Researcher: The target is a nucleotidyltransferase domain protein from Bacteroides.

Target sequence: MFLLKKKQMNKILWQQYGLSEINGKRIIDVLSRFSEVQEAVLFGSRAKGNYNRGSDIDIAVKGTISKDVLSALLVAFDETVLPYFVDIVVYGHIKNLALKEHIDRIGVCIYSVP

Starting minibinder sequence: SIEPYIRRLARQAREFLAREYPQFAELLRFRLFIDEEGSLALRQQYKKAAAGYSEEAKEKAMRDVAAFVERELRKSREYGHLRFVVQ

Predicted complex (target, then binder):
């Protein structure tokens, strides 16, 4: 189980999304600290492949994500030395149908708990 | 490693922003990091909610934060030699 999950994480070609392996690891390390996060999906320009050098990292998180959990997650990303801004949405709270459709169609799963 | 220093410098920059530009304290985001060339890099971004403020005022705050970061960097015996770039 753990080995299979690590293999799935290693299969993410971070460079395809304009991210180094080290920065990809930093993202996963933050997400993995929160048991409330069941799945994380990369979306936006990086997932579409039309990102710029400084493009944001847009992540939709799935799980039991309270306001307090979301706040703690954002603080954890702020404390990492990522060279990018990370924007988090809680998938289950999305009201904008176009955004939800975009995530469903284009999103790339970057993290999931077995 | 330099990461604890960067975190302290970022905290100082956040405090400077809140003190000098309280209207922008929750609107101006920034990242401090070491770029691929070894320079200390600053990247800045306004949240969408800042759209109602004048562009001149927003630019001044960004310049002042960058100037503050560079001044603090140059005080460091360990890291004051690093190149500083705004991205």

Modeller: All structures and outcomes here are computed predictions, not measurements, and real binding may differ.

Researcher: The first trial is F33L, in the binder's first strand, where the phenylalanine rests against the target's P83. What happens?

Modeller: Computed binding goes down sharply, and the starting design remains the running best. The variant cannot be placed on the target with confidence, so its contacts are unknown. Aromatic rings often stack well against proline, and leucine may fall short because it has no such flat face.

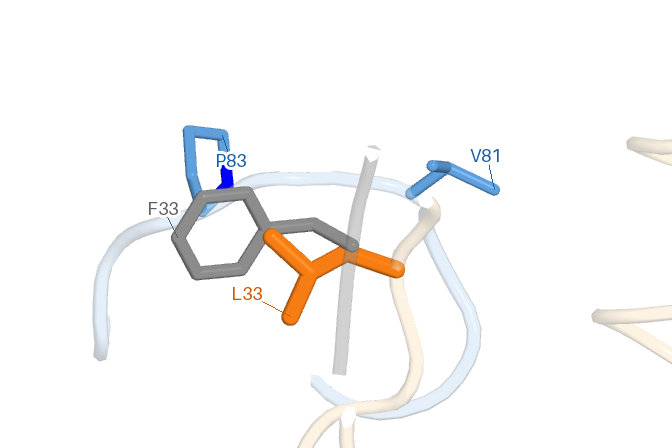
Binder replacement F33L beside target V81 and P83, with the old side chain in gray, the new one in orange and target residues in blue. Only one of the repeated predictions is pictured each time, with dashes for its possible hydrogen bonds; the text follows the consensus of the predictions, so the two can differ.

Researcher: What about F33W, at that same contact with the target's P83?

Modeller: Predicted binding is improved, and this becomes the running best. The tryptophan also lies against P83, and its broader ring may cover the proline more fully. The gain comes even though binder R29 loses a hydrogen bond to the backbone of target V86.

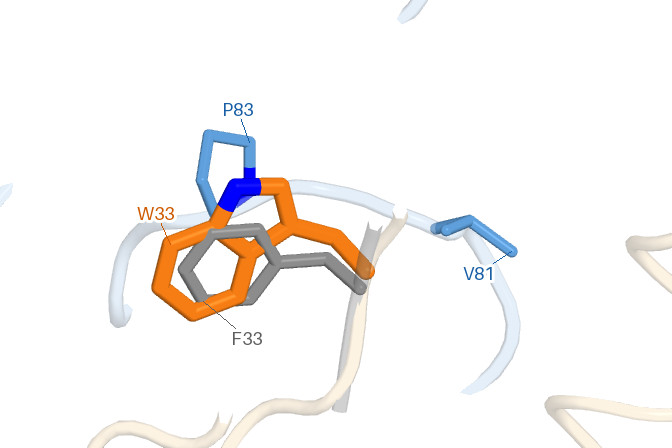
Binder replacement F33W, with target V81 and P83.

Researcher: The next trial pairs I34L in the binder's first strand with L42I in its second. Neither original residue keeps in contact with the target.

Modeller: Together they are computed to be favorable, and both join W33 in the running best. The new side chains make no lasting target contact either, so the contacts don't explain the gain, and neither replacement can be credited alone.

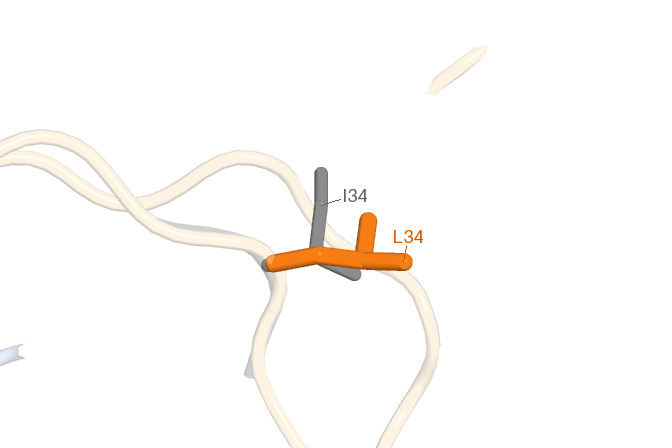
Binder replacement I34L, with no target residue near enough to draw.

Researcher: In the binder's first helix, R7 only grazes target E79 and V81. How does R7L fare?

Modeller: It is predicted to strengthen binding and is carried forward. The leucine settles against E79, T80 and V81 in a target loop. Binder R31 also gains hydrogen bonds to target T80 and the backbone of Y84. A compact hydrophobic side chain probably fits this surface better than a long, charged one, and may help seat the loop against R31.

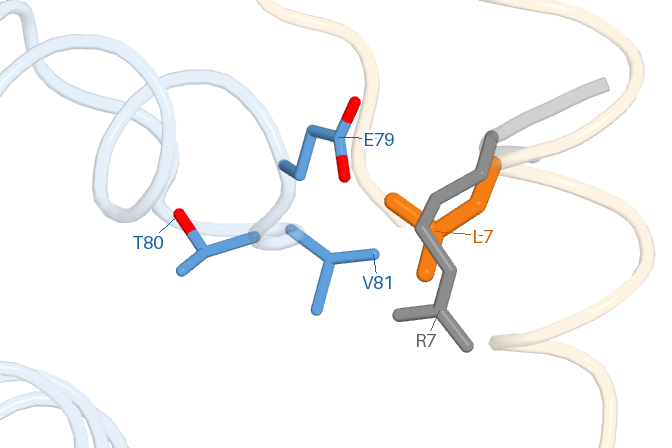
Binder replacement R7L, with target E79, T80 and V81.

Researcher: Its neighbor in the helix, I6, leans on the target's V81. What does I6M do?

Modeller: Predicted binding is reduced, so I6 stays. Methionine still reaches V81, and the contacts alone don't account for the drop. Possibly the stiffer, branched isoleucine fits against the valine with less loss of freedom.

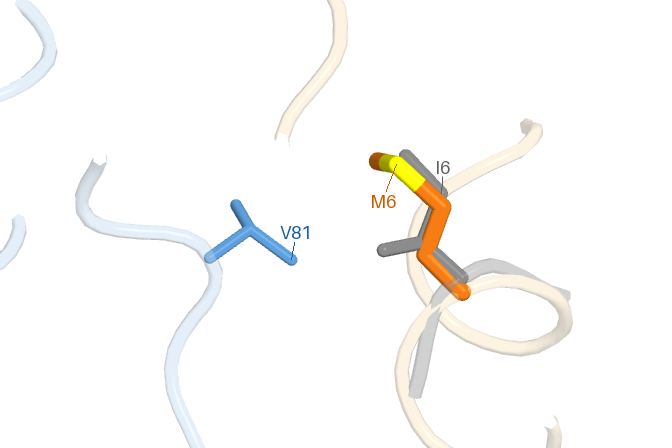
Binder replacement I6M, with target V81.

Researcher: Now Q45I with Q87S. Binder Q45, in the second strand, hydrogen bonds to target D56 and lies against F85. Binder Q87, at the chain's end, brushes target R53.

Modeller: The pair is predicted to destabilize the complex greatly, and neither is kept. I45 preserves the F85 contact, but its side chain cannot hydrogen bond to D56, while S87 has no persistent target contact. The missing hydrogen bond is a plausible cause, though this trial doesn't separate the replacements.

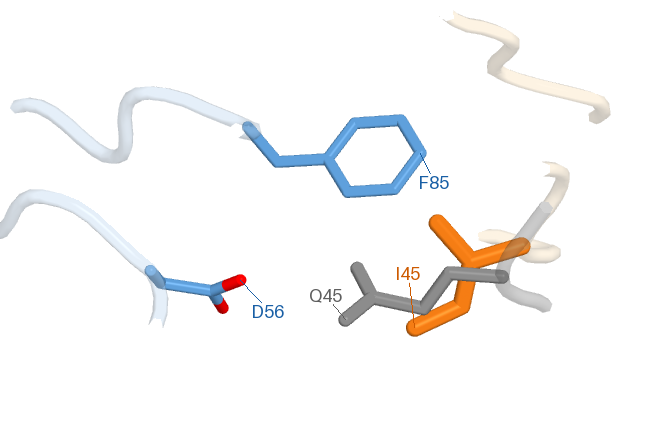
Binder replacement Q45I, with target D56 and F85.

Researcher: And E15A, in the binder's first helix, where the glutamate has no regular contact with the target?

Modeller: Predicted binding is essentially unchanged, and the running best stands. Alanine doesn't engage the target either, which suggests that this side chain matters little to the interface.

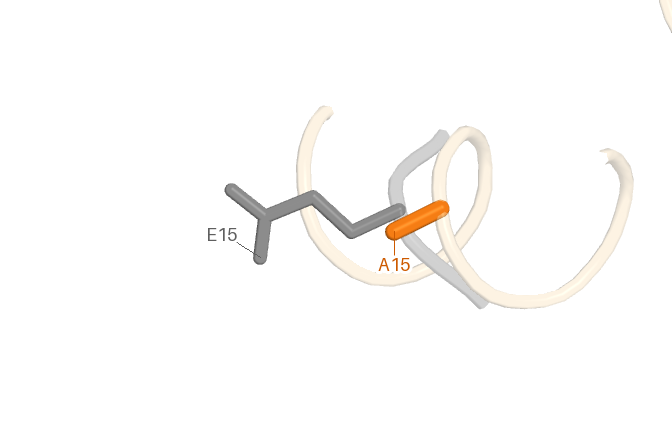
Binder replacement E15A, with no target residue close enough to show.

Researcher: In the same helix, binder E3 forms a salt bridge with target R26 and touches V81. What follows from E3K?

Modeller: Computed binding goes down steeply, so E3 is retained. The lysine loses the salt bridge and only skims target E79 and V81. Binder L7 slips off target T80 and V81. Binder R29 gains a salt bridge with target D56 but loses its bond to the V86 backbone, which is present again in the running best. Putting a positive charge near R26 likely turns attraction into repulsion and shifts the helix.

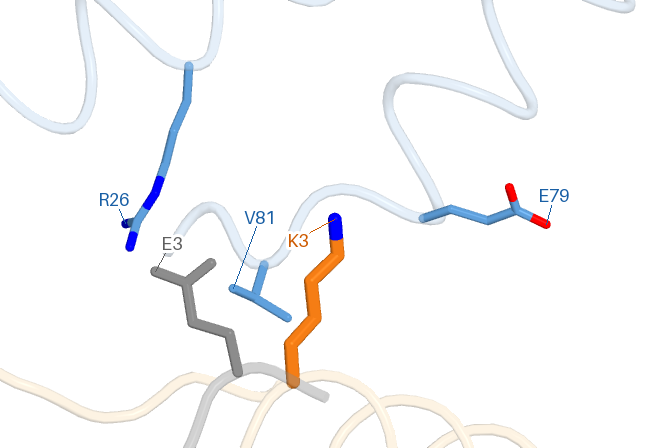
Binder replacement E3K, with target R26, E79 and V81.

Researcher: Binder L7 sits against target E79, T80 and V81. How does L7P compare?

Modeller: It is computed to be strongly unfavorable, and leucine stays. Proline keeps only the V81 contact. Binder E3 comes away from V81, and the hydrogen bonds from binder R31 to target T80 and from binder Q45 to target D56 disappear. Proline is shorter and lacks the backbone amide hydrogen that a helix uses, so distortion of the helix may explain how far the damage spreads.

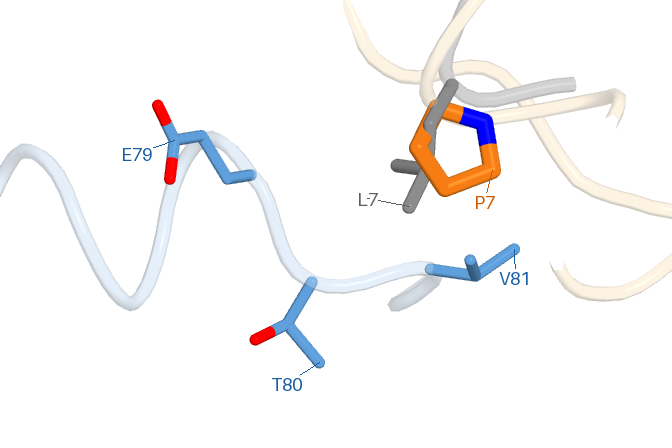
Binder replacement L7P, with target E79, T80 and V81.

Researcher: Next come R29L and F30V, in the binder's first strand. R29 lies along target F85, hydrogen bonds to the V86 backbone and forms a salt bridge with D87. F30 has just a glancing contact with F85.

Modeller: This combination is predicted to weaken binding and is set aside. L29 still meets F85 but makes none of the polar contacts, and V30 remains marginal. Binder R31 gains contact with target L82 while losing P83 and its bond to the Y84 backbone. Losing the charged tip of R29 seems the likelier cause, but F30V may contribute.

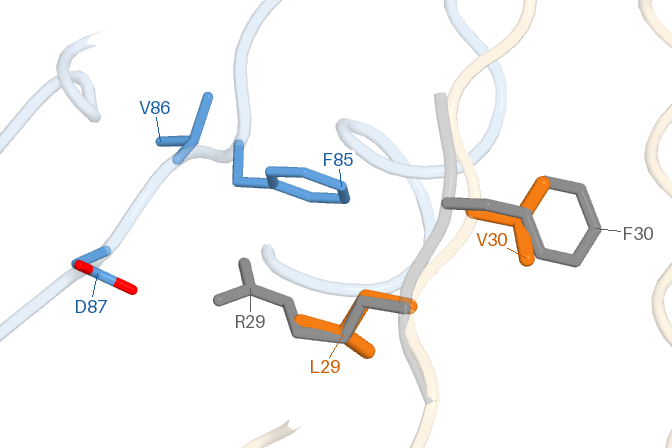
Binder replacements R29L and F30V, with target F85, V86 and D87.

Researcher: What about Q23E, in a binder loop, where the glutamine has no steady partner on the target?

Modeller: Computed binding stays about level, and the running best keeps Q23. Glutamate finds no partner either, so the added charge is probably too far from the target to matter.

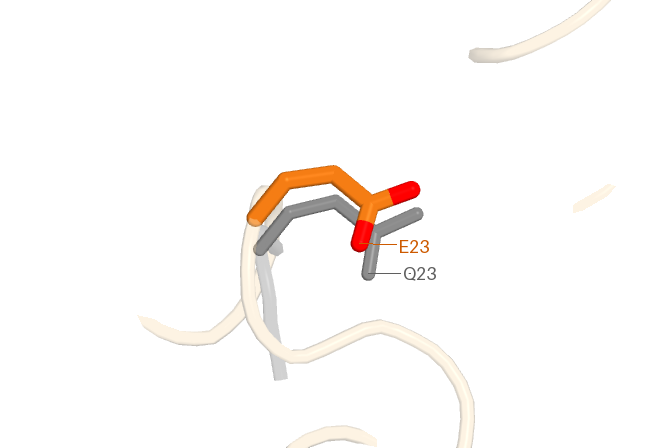
Binder replacement Q23E, with no target residue within drawing range.

Researcher: Binder Q44, in the second strand, lightly touches target F85. What is the outcome of Q44E?

Modeller: Predicted binding is about the same, so it isn't adopted. Glutamate has a similar shape and makes the same faint contact, which apparently depends little on charge.

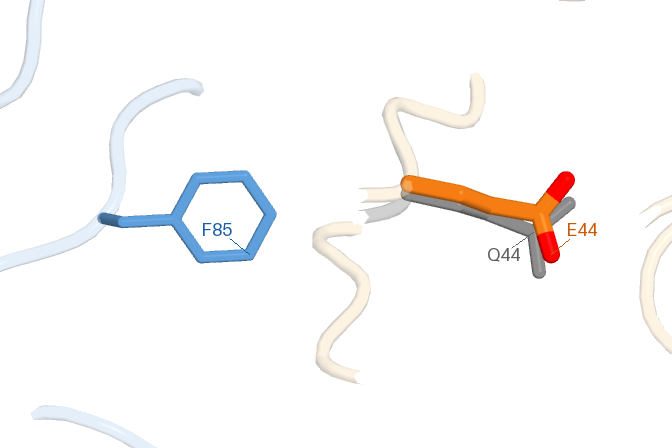
Binder replacement Q44E, with target F85.

Researcher: And Q45M on its own, replacing the binder glutamine that bonds to target D56 and rests on F85?

Modeller: Computed binding goes down, and Q45 stays. Methionine maintains the F85 contact without the D56 hydrogen bond, as isoleucine does. With no accompanying replacement, this is clearer evidence that the glutamine's amide contributes something hydrophobic contact can't supply.

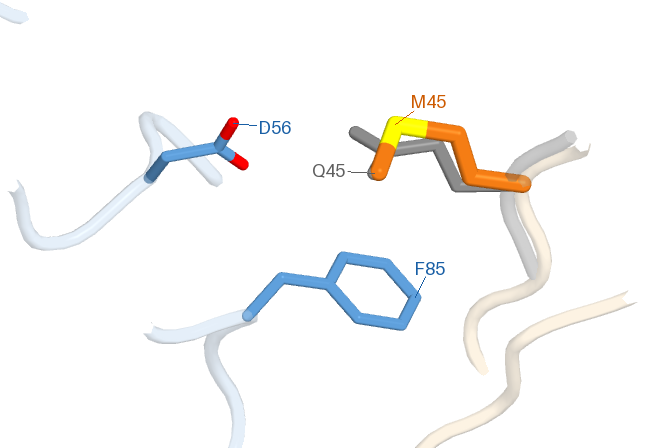
Binder replacement Q45M, with target D56 and F85.

Researcher: A51, in a binder loop, makes no sustained target contact. What does A51S do?

Modeller: It leaves predicted binding practically unchanged, and the running best is kept. Serine also stays clear of any lasting contact, so its hydroxyl seems to add nothing to the interface.

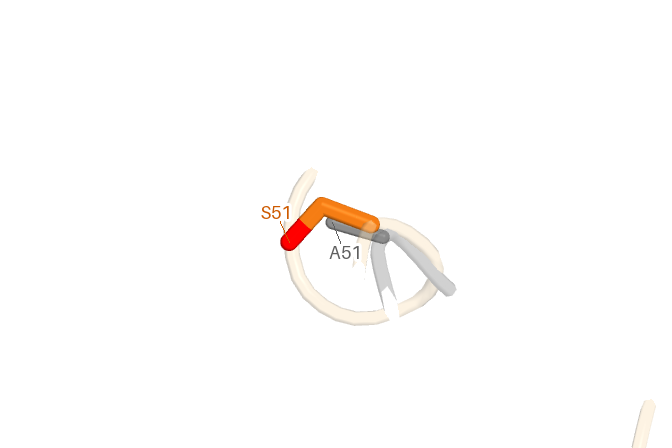
Binder replacement A51S, with no target residue near enough to appear.

Researcher: Another trial combines F30I and W33F in the binder's first strand. F30 brushes target F85, and W33 lies against P83.

Modeller: Computed binding is roughly unchanged, so F30 and W33 remain. I30 still brushes F85 and F33 still meets P83, although binder R31 loses its P83 contact and its bond to the target's Y84 backbone. Given the earlier gain from F33W, either F30I offsets the reversal or tryptophan's advantage depends on the surrounding sequence. The contacts don't settle which, but both aromatic rings appear workable.

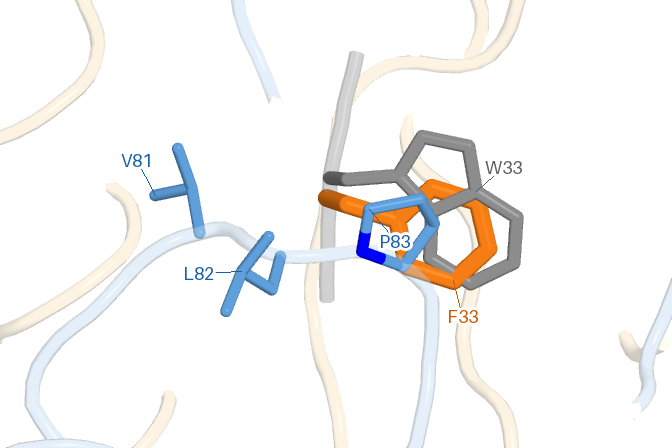
Binder replacement W33F, with target V81, L82 and P83.

Researcher: What about L7V with Q45S? Binder L7 contacts target E79, T80 and V81, while binder Q45 bonds to target D56 and touches F85.

Modeller: The pair is predicted to destabilize the complex, and the running best holds. V7 scarcely reaches E79 and V81, and S45 keeps F85 but loses D56. Binder R29 trades its bond to the target's V86 backbone for a salt bridge with D56, and binder R31 loses a hydrogen bond to target T80. Both new side chains may be too short, though their shares of the loss can't be separated.

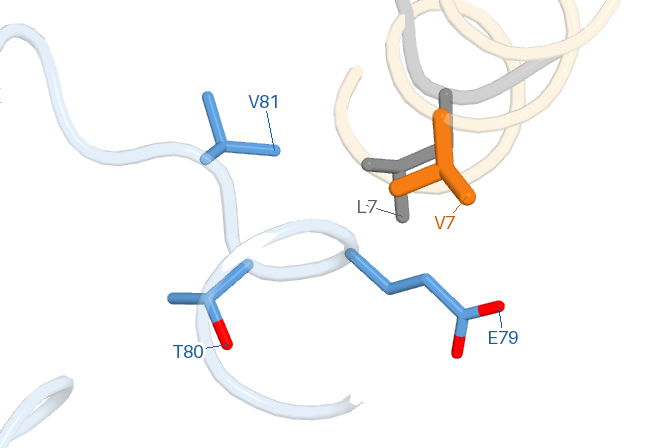
Binder replacement L7V, with target E79, T80 and V81.

Researcher: Which design is best overall?

Modeller: The one carrying R7L, F33W, I34L and L42I. Its predicted binding is greatly improved over the start, and its interface is modelled with confidence.

Final sequence: SIEPYILRLARQAREFLAREYPQFAELLRFRLWLDEEGSLAIRQQYKKAAAGYSEEAKEKAMRDVAAFVERELRKSREYGHLRFVVQ

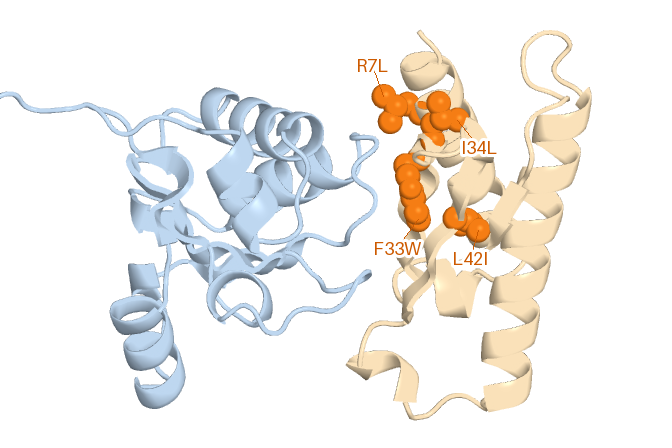
The whole final complex, with the target in pale blue, the binder in pale orange and side chains that differ from the start as orange spheres.

Researcher: So what does this target want from a binder?

Modeller: The predictions favor a binder that grips the target's stretch from F77 to D87, most of it loop, with both hydrophobic contacts and hydrogen bonds. In the binder's first helix, they favor an acidic residue at position 3 facing target R26, isoleucine at 6 against V81, and leucine at 7 across E79, T80 and V81.

In the binder's strands, they favor an aromatic ring at 33 against target P83 and glutamine at 45, which reaches both D56 and F85. Arginine also appears preferred at 29, where it engages target F85, the V86 backbone and D87. Binder R31 forms a salt bridge with target D78 and bonds to the backbone of F77, D78, T80, L82 and Y84, while binder R43 bonds to the P83 backbone and lies against F85. Both look central, though no trial replaces them.

The predictions argue against a positive charge at binder position 3, methionine at 6, proline at 7 and leucine at 33, and against giving up the hydrogen bond at 45. Paired replacements also cast doubt on shortening L7 or removing the charge at 29. Positions 15, 23, 44 and 51 tolerate the replacements tried, with no clear change in predicted binding.